# Substitutions in a nanobody against a bacterial acetyltransferase

Target, a bacterial acetyltransferase: MLSYLRYIMKNIIEILDVYGFLGIIRLFRDKLFTILYFNNARIIRCPVYIRGKKKIVGCKNLTTGVNLRIDIIGKGVLKIGDNVQLNDYVHIGVVNSVIIEDNVLIASKVFITDHNHGKYKGEVQSNPLENPINRTLDNKAVLIKKNAWIGEYVSVMPGVTIGEGSVVGAMSVVTKDIPDYAIAVGSPAKVIKSFNFNTNNWK

Starting nanobody, numbered sequentially along the chain: QVQLVESGGGLVQAEGSLRLSCLVSGDIDSSYVIGWYRQAPGKQREFVARIFSRGDTEYADSVRGRFTISKDNSKKTLYLQMGSLQPEDTAVYYCRLISNRLYWGQGTQVTVSS

Computed backbone of the complex, before any changes:
Amino acid sequence: MLSYLRYIMKNIIEILDVYGFLGIIRLFRDKLFTILYFNNARIIRCPVYIRGKKKIVGCKNLTTGVNLRIDIIGKGVLKIGDNVQLNDYVHIGVVNSVIIEDNVLIASKVFITDHNHGKYKGEVQSNPLENPINRTLDNKAVLIKKNAWIGEYVSVMPGVTIGEGSVVGAMSVVTKDIPDYAIAVGSPAKVIKSFNFNTNNWK
Amino acid sequence: QVQLVESGGGLVQAEGSLRLSCLVSGDIDSSYVIGWYRQAPGKQREFVARIFSRGDTEYADSVRGRFTISKDNSKKTLYLQMGSLQPEDTAVYYCRLISNRLYWGQGTQVTVSS
Repeated sequence: MLSYLRYIMKNIIEILDVYGFLGIIRLFRDKLFTILYFNNARIIRCPVYIRGKKKIVGCKNLTTGVNLRIDIIGKGVLKIGDNVQLNDYVHIGVVNSVIIEDNVLIASKVFITDHNHGKYKGEVQSNPLENPINRTLDNKAVLIKKNAWIGEYVSVMPGVTIGEGSVVGAMSVVTKDIPDYAIAVGSPAKVIKSFNFNTNNWK
Repeated sequence: QVQLVESGGGLVQAEGSLRLSCLVSGDIDSSYVIGWYRQAPGKQREFVARIFSRGDTEYADSVRGRFTISKDNSKKTLYLQMGSLQPEDTAVYYCRLISNRLYWGQGTQVTVSS
């Protein structure tokens, strides 16, 4: 009887440890980290990798997945609006400014950058014989307007504005502005639909 | 609707002083960054100074020690006190706000004569 009770207790402890206890500990860790380092956010799921944290502003009710990476270099500023969600493995690089407005959903593995190593159009361009790390950082601000949904594995390139309520399909490369209320896909991304408010549909 | 109105520019002799103002109208977020940029003729717009809503300040190396940025929250006004002005400081000075969006003012001309 006593050995059977010990066996049952051991199995119950093991089941709780495998299925619930570690998950509860991780949630508590992530919530504690959030309260201490991102007190306006809802939850920041660790691990998280941030360079230039003091240059992040906003983040009210921010939710993140795991492995968020933010790199803010020099005079860069990242502004994150209210109720933004960044899924797993999002990477944001900032040397000028990146603004993500309210209610934006950034799916997993999205890359957002406001800079290039070198300049490859316009009057003065980088020499291909120059070591890339030594090339001037060419930078232009990025804006993702409210209610936009950025699909998985999308890359958002320097100088892009993604319009209000717009959708970018998975695996797209956004090199030019996306208008408000549009659906864009591809590499490079092209608008394939726009919302018609009179008929209440995408066409 | 947020608007930024710069004032206080003008003509000044080298080694002189000016104080720029940027009046912020409209509602802004409690978390923001506000500052000054300048653009000389034929050059790209460059960073001058900024202040974060929490109070931190940053300056370009070219103006550190000569310029002082400050804000008066009750007047919704950003200031740039410019001292020891040189002809190289001649530019249009722009107020820039990062709040829910990126806002620019219309600019105010500063001309420093030798």

All structures and binding changes here are computed predictions rather than measurements.

## Design 1: I98→A and L102→M

What do I98→A and L102→M do in the binder's CDR3?

Prediction: The design ranks far lower than the start, which remains the working design. I98 packs against target V77, K79 and I99, while L102 only grazes target S97 and I99. The variant has no reliable placement. Alanine may leave a hydrophobic gap, though methionine could also contribute.

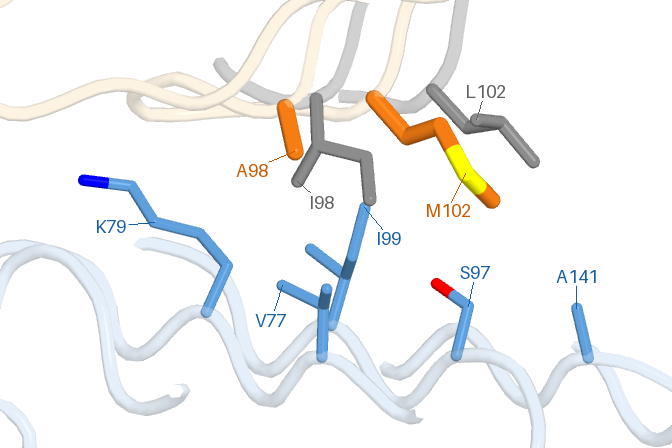
I98→A and L102→M near target V77, K79, S97, I99 and A141, with old side chains gray, new ones orange and target residues blue. Dashes in these pictures mark polar contacts in a single prediction; the text counts only contacts that most of the models share.

## Design 2: R50→K and N100→Y

How does R50→K in CDR2 fare with N100→Y in CDR3?

Prediction: The effect is strongly negative, and both are dropped. Lysine keeps arginine's hydrogen bond to the backbone of target K75 but loses its packing there. Binder E58 switches its salt bridge from target K75 to K55. Like asparagine, tyrosine hardly reaches the target.

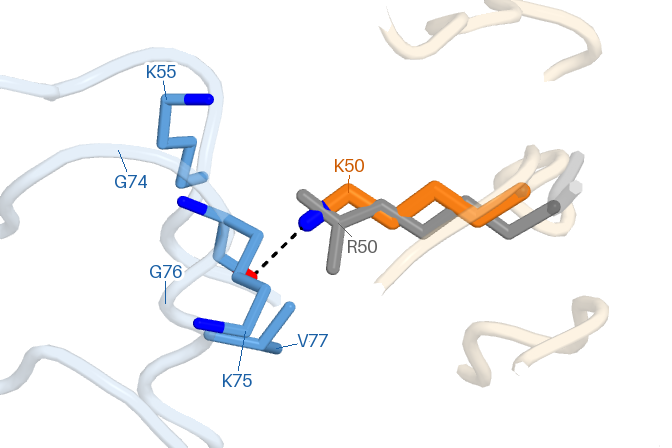
R50→K near target K55, K75 and V77.

## Design 3: R54→N and N100→S

What follows from R54→N in CDR2 and N100→S in CDR3?

Prediction: The pair comes out behind and is set aside. Asparagine gives up arginine's hydrogen bond to the backbone of target K54, and binder position 100 stays peripheral. Either change could be responsible.

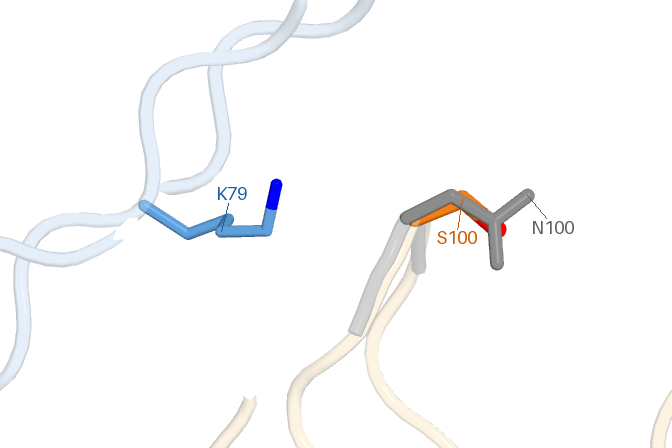
N100→S near target K79.

## Design 4: R54→N and L102→I

What if R54→N is paired with L102→I?

Prediction: This combination ranks higher and becomes the working design. The hydrogen bond to target K54 again disappears, so it seems dispensable. Isoleucine adds a light touch on target A141, and binder D29 packs against target K79 as binder S31 loses its backbone hydrogen bond there. These small shifts do not clearly explain the gain.

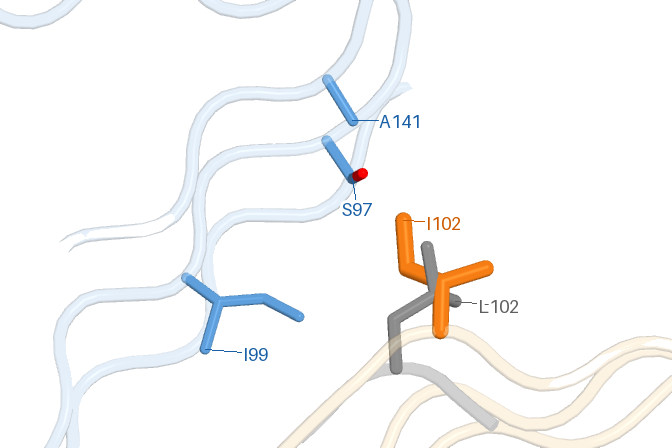
L102→I near target S97, I99 and A141.

## Design 5: R101→K and I102→P

How does CDR3 respond to R101→K and I102→P?

Prediction: The pair is very harmful and is not kept. Lysine loses arginine's salt bridge to target E101 and its packing on target L143. Proline makes the same faint contacts as isoleucine, but its restricted backbone may distort the loop.

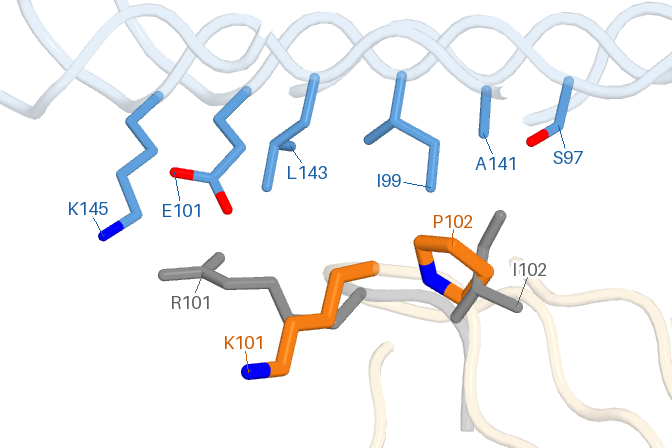
R101→K and I102→P near target S97, I99, E101, A141, L143 and K145.

## Design 6: E58→D and S99→D

What do E58→D in CDR2 and S99→D in CDR3 bring?

Prediction: The design falls far behind, and neither is retained. Binder E58 forms a salt bridge with target K75, and S99 lies near target K79. Although aspartates might complement those lysines, the variant's position is too uncertain to show what happens.

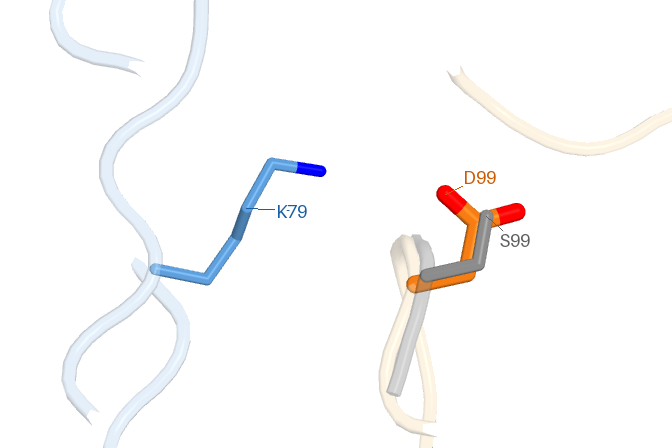
S99→D near target K79.

## Design 7: S31→D and F52→W

What happens with S31→D in CDR1 and F52→W in CDR2?

Prediction: It ranks much lower, leaving the working design unchanged. S31 brushes target V57, G58 and K79, and F52 packs on target V57. No dependable binding arrangement emerges. Tryptophan may be too bulky, or the added charge may fit poorly.

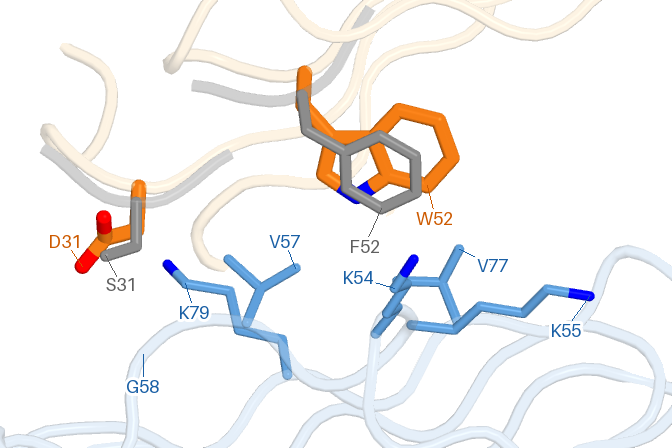
S31→D and F52→W near target K54, K55, V57, G58, V77 and K79.

## Design 8: F52→A and I102→S

Where do F52→A and I102→S leave the binder?

Prediction: It comes out far behind, so both are discarded. They remove hydrophobic bulk facing target V57 on one side and target S97, I99 and A141 on the other. That loss could explain why the binder no longer settles into a clear position.

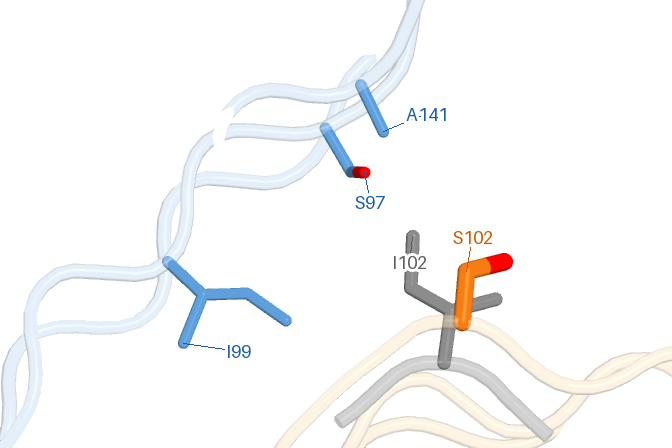
I102→S near target S97, I99 and A141.

## Design 9: Y59→F

What is the effect of Y59→F in CDR2?

Prediction: The substitution is harmless but offers no gain, so tyrosine stays. Either ring only skims target K75, suggesting that the hydroxyl matters little.

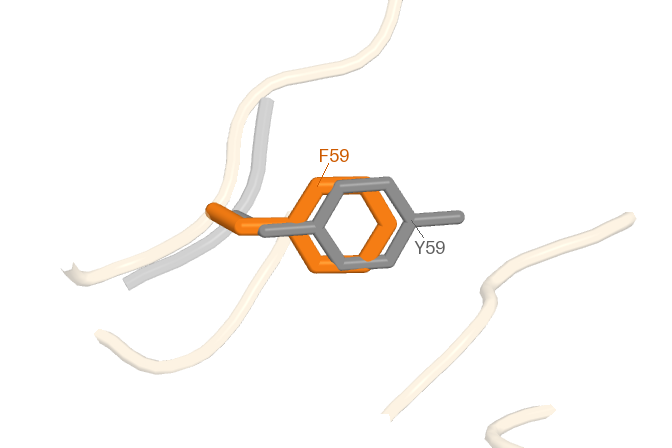
Y59→F, with no target residue close enough to draw.

## Design 10: I102→F

What does I102→F change in CDR3?

Prediction: The effect is positive, and F102 joins the working design. Where isoleucine made glancing contacts, phenylalanine packs on target S97, I99, A141 and V142. The larger ring probably covers this mostly hydrophobic strand surface better. Binder F52 also gains packing on target V77, while binder R96 trades a hydrogen bond with target N96 for one with S97.

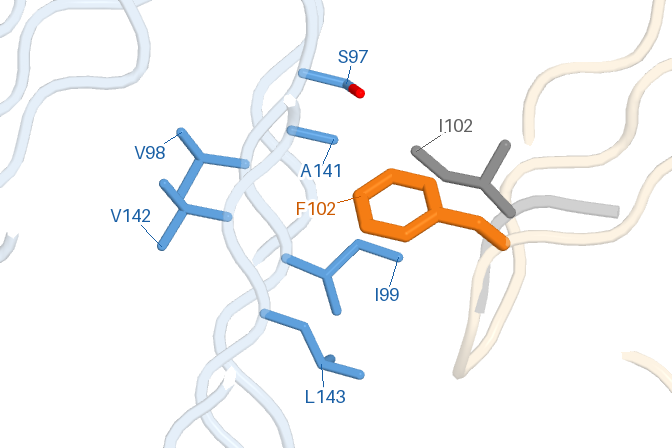
I102→F near target S97, V98, I99, A141, V142 and L143.

## Design 11: S99→K and N100→M

How do the CDR3 neighbors S99→K and N100→M fare?

Prediction: They are very harmful together and are dropped. Binder S99 now makes a backbone hydrogen bond to target K79, while N100 remains marginal. The variant cannot be placed with confidence. Repulsion between the new lysine and target K79 is one possible cause.

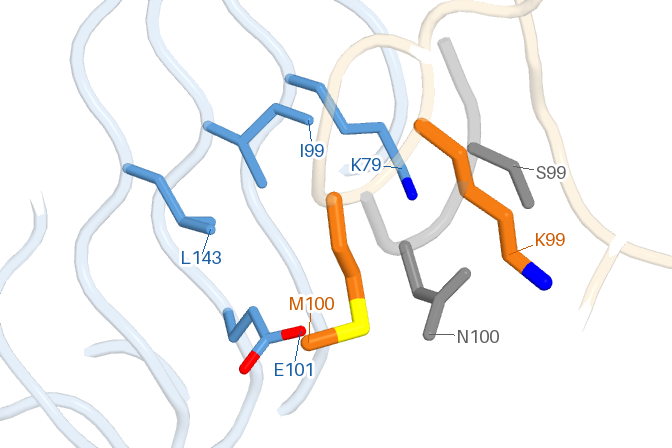
S99→K and N100→M laid onto the earlier design's pose, near target K79, I99, E101 and L143.

## Design 12: F52→D and N100→Y

What comes of combining F52→D with N100→Y?

Prediction: The effect is heavily negative, so neither carries forward. F52 packs on target K55, V57 and V77, whereas aspartate holds no lasting contact. A small charged group probably suits the valines poorly. Tyrosine adds little contact, though it may share the blame.

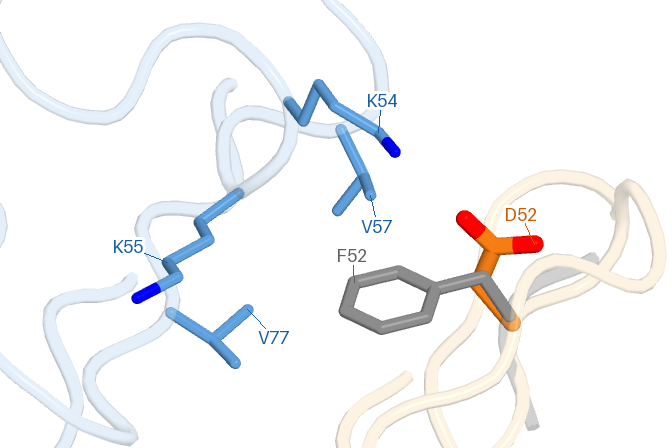
F52→D near target K54, K55, V57 and V77.

## Design 13: I98→L and S99→D

How does I98→L with S99→D compare?

Prediction: It ranks far below the working design, which stands. Leucine preserves packing on target V77 and I99. Aspartate gains a salt bridge to target K79 but loses serine's backbone hydrogen bond, and binder R96 loses its bond to target S97. Both designs containing S99→D fare badly, hinting that it disturbs the loop.

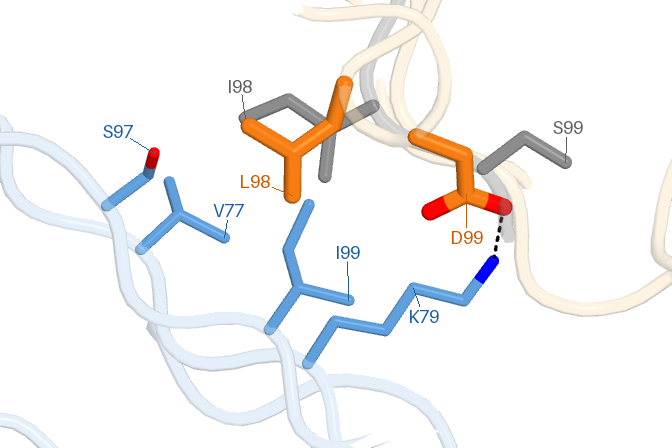
I98→L and S99→D near target V77, K79, S97 and I99.

## Design 14: D29→Q and F102→Q

What do D29→Q in CDR1 and F102→Q in CDR3 do?

Prediction: The pair comes out far behind and is left out. One glutamine removes the charge that pairs with target K79, and the other replaces the ring lying on target I99 and A141. Either loss could explain the lack of a convincing complex.

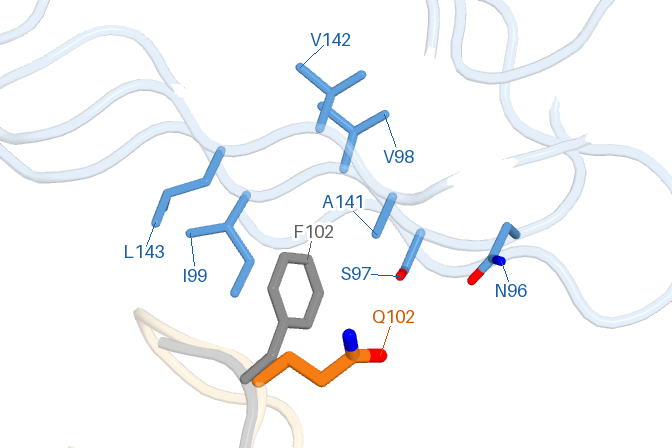
F102→Q laid onto the earlier design's pose, near target S97, I99, A141, V142 and L143.

## Design 15: D29→S

What does D29→S do alone?

Prediction: It is very harmful, and D29 stays. Serine cannot form aspartate's salt bridge with target K79, and the binder's placement becomes uncertain. With nothing else changed, this suggests the charge pair is an anchor.

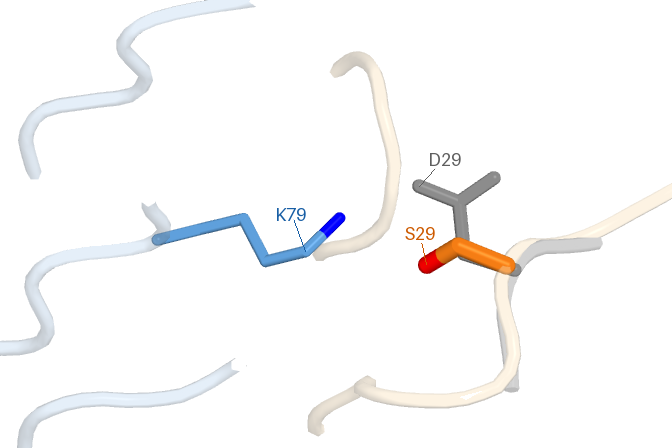
D29→S laid onto the earlier design's pose, near target K79.

## Design 16: E58→D and R101→S

What results from E58→D with R101→S?

Prediction: The pair is helpful and enters the working design. Binder E58 was pairing with target K55; the shorter aspartate packs against target K75 and forms a salt bridge there. Serine gives up arginine's salt bridge to target E101 but also removes a positive charge near target K145. Binder F102 now reaches target L143, perhaps using the freed space. Neither substitution can be credited alone.

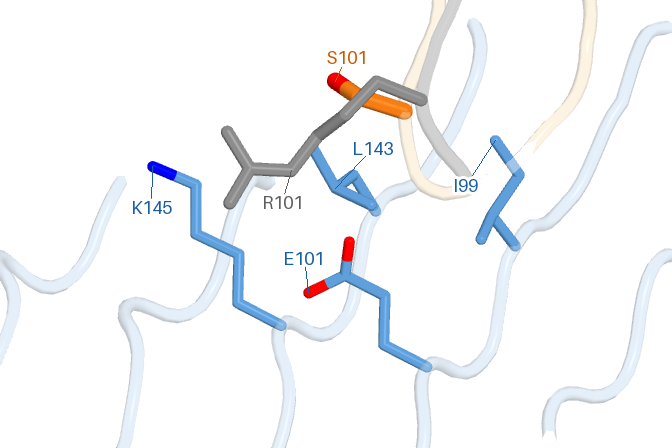
R101→S near target I99, E101, L143 and K145.

## Design 17: R50→Y

What difference does R50→Y make in CDR2?

Prediction: The effect is about neutral, so arginine stays. Tyrosine exchanges the packing and backbone hydrogen bond at target K75 for packing on target V77. Binder F52 and D58 gain contacts with target K55, which may offset the loss.

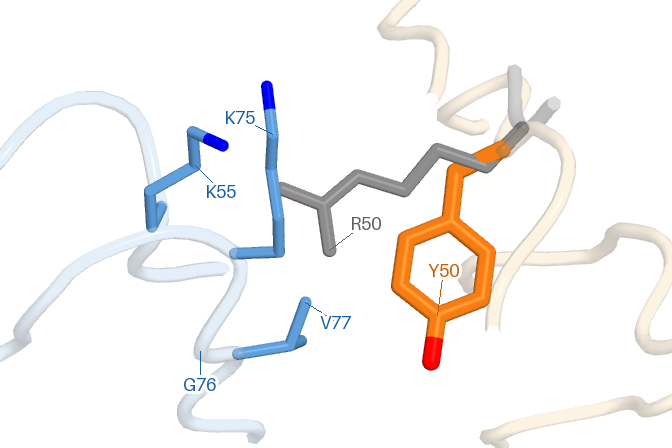
R50→Y near target K55, K75, G76 and V77.

## What this target wants

Design 16 is the best overall and is predicted to rank far above the start. It carries R54→N, E58→D, R101→S and L102→F.

Final nanobody: QVQLVESGGGLVQAEGSLRLSCLVSGDIDSSYVIGWYRQAPGKQREFVARIFSNGDTDYADSVRGRFTISKDNSKKTLYLQMGSLQPEDTAVYYCRLISNSFYWGQGTQVTVSS

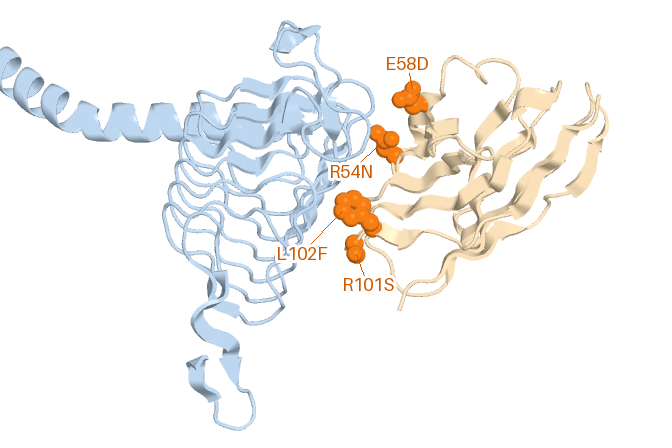
The final complex, with the target pale blue, the binder pale orange and side chains that differ from the start as orange spheres.

The predictions favor hydrophobic coverage of the target's strands, flanked by acidic partners for its lysines. Binder F102 covers target S97, I99 and A141 through L143, and is the only gain shown by a lone substitution. Binder V33, F52 and I98 extend that coverage over target V57, V77 and I99.

At target K79, the predictions favor an aspartate at binder 29 and a serine at 99 that hydrogen-bonds through its backbone. Target K75 is held by binder D58, R50, Y59 and framework F47, while binder R96 bonds to target S97. Binder 50 tolerates tyrosine, 59 tolerates phenylalanine, and the arginines at 54 and 101 appear dispensable.

The predictions argue against removing the charge at binder 29. Less certainly, since these changes came in pairs, they disfavor replacing F52, I98 or N100, adding charge at 99, and putting a polar residue or proline at 102. An extra salt bridge does not by itself ensure stronger predicted binding.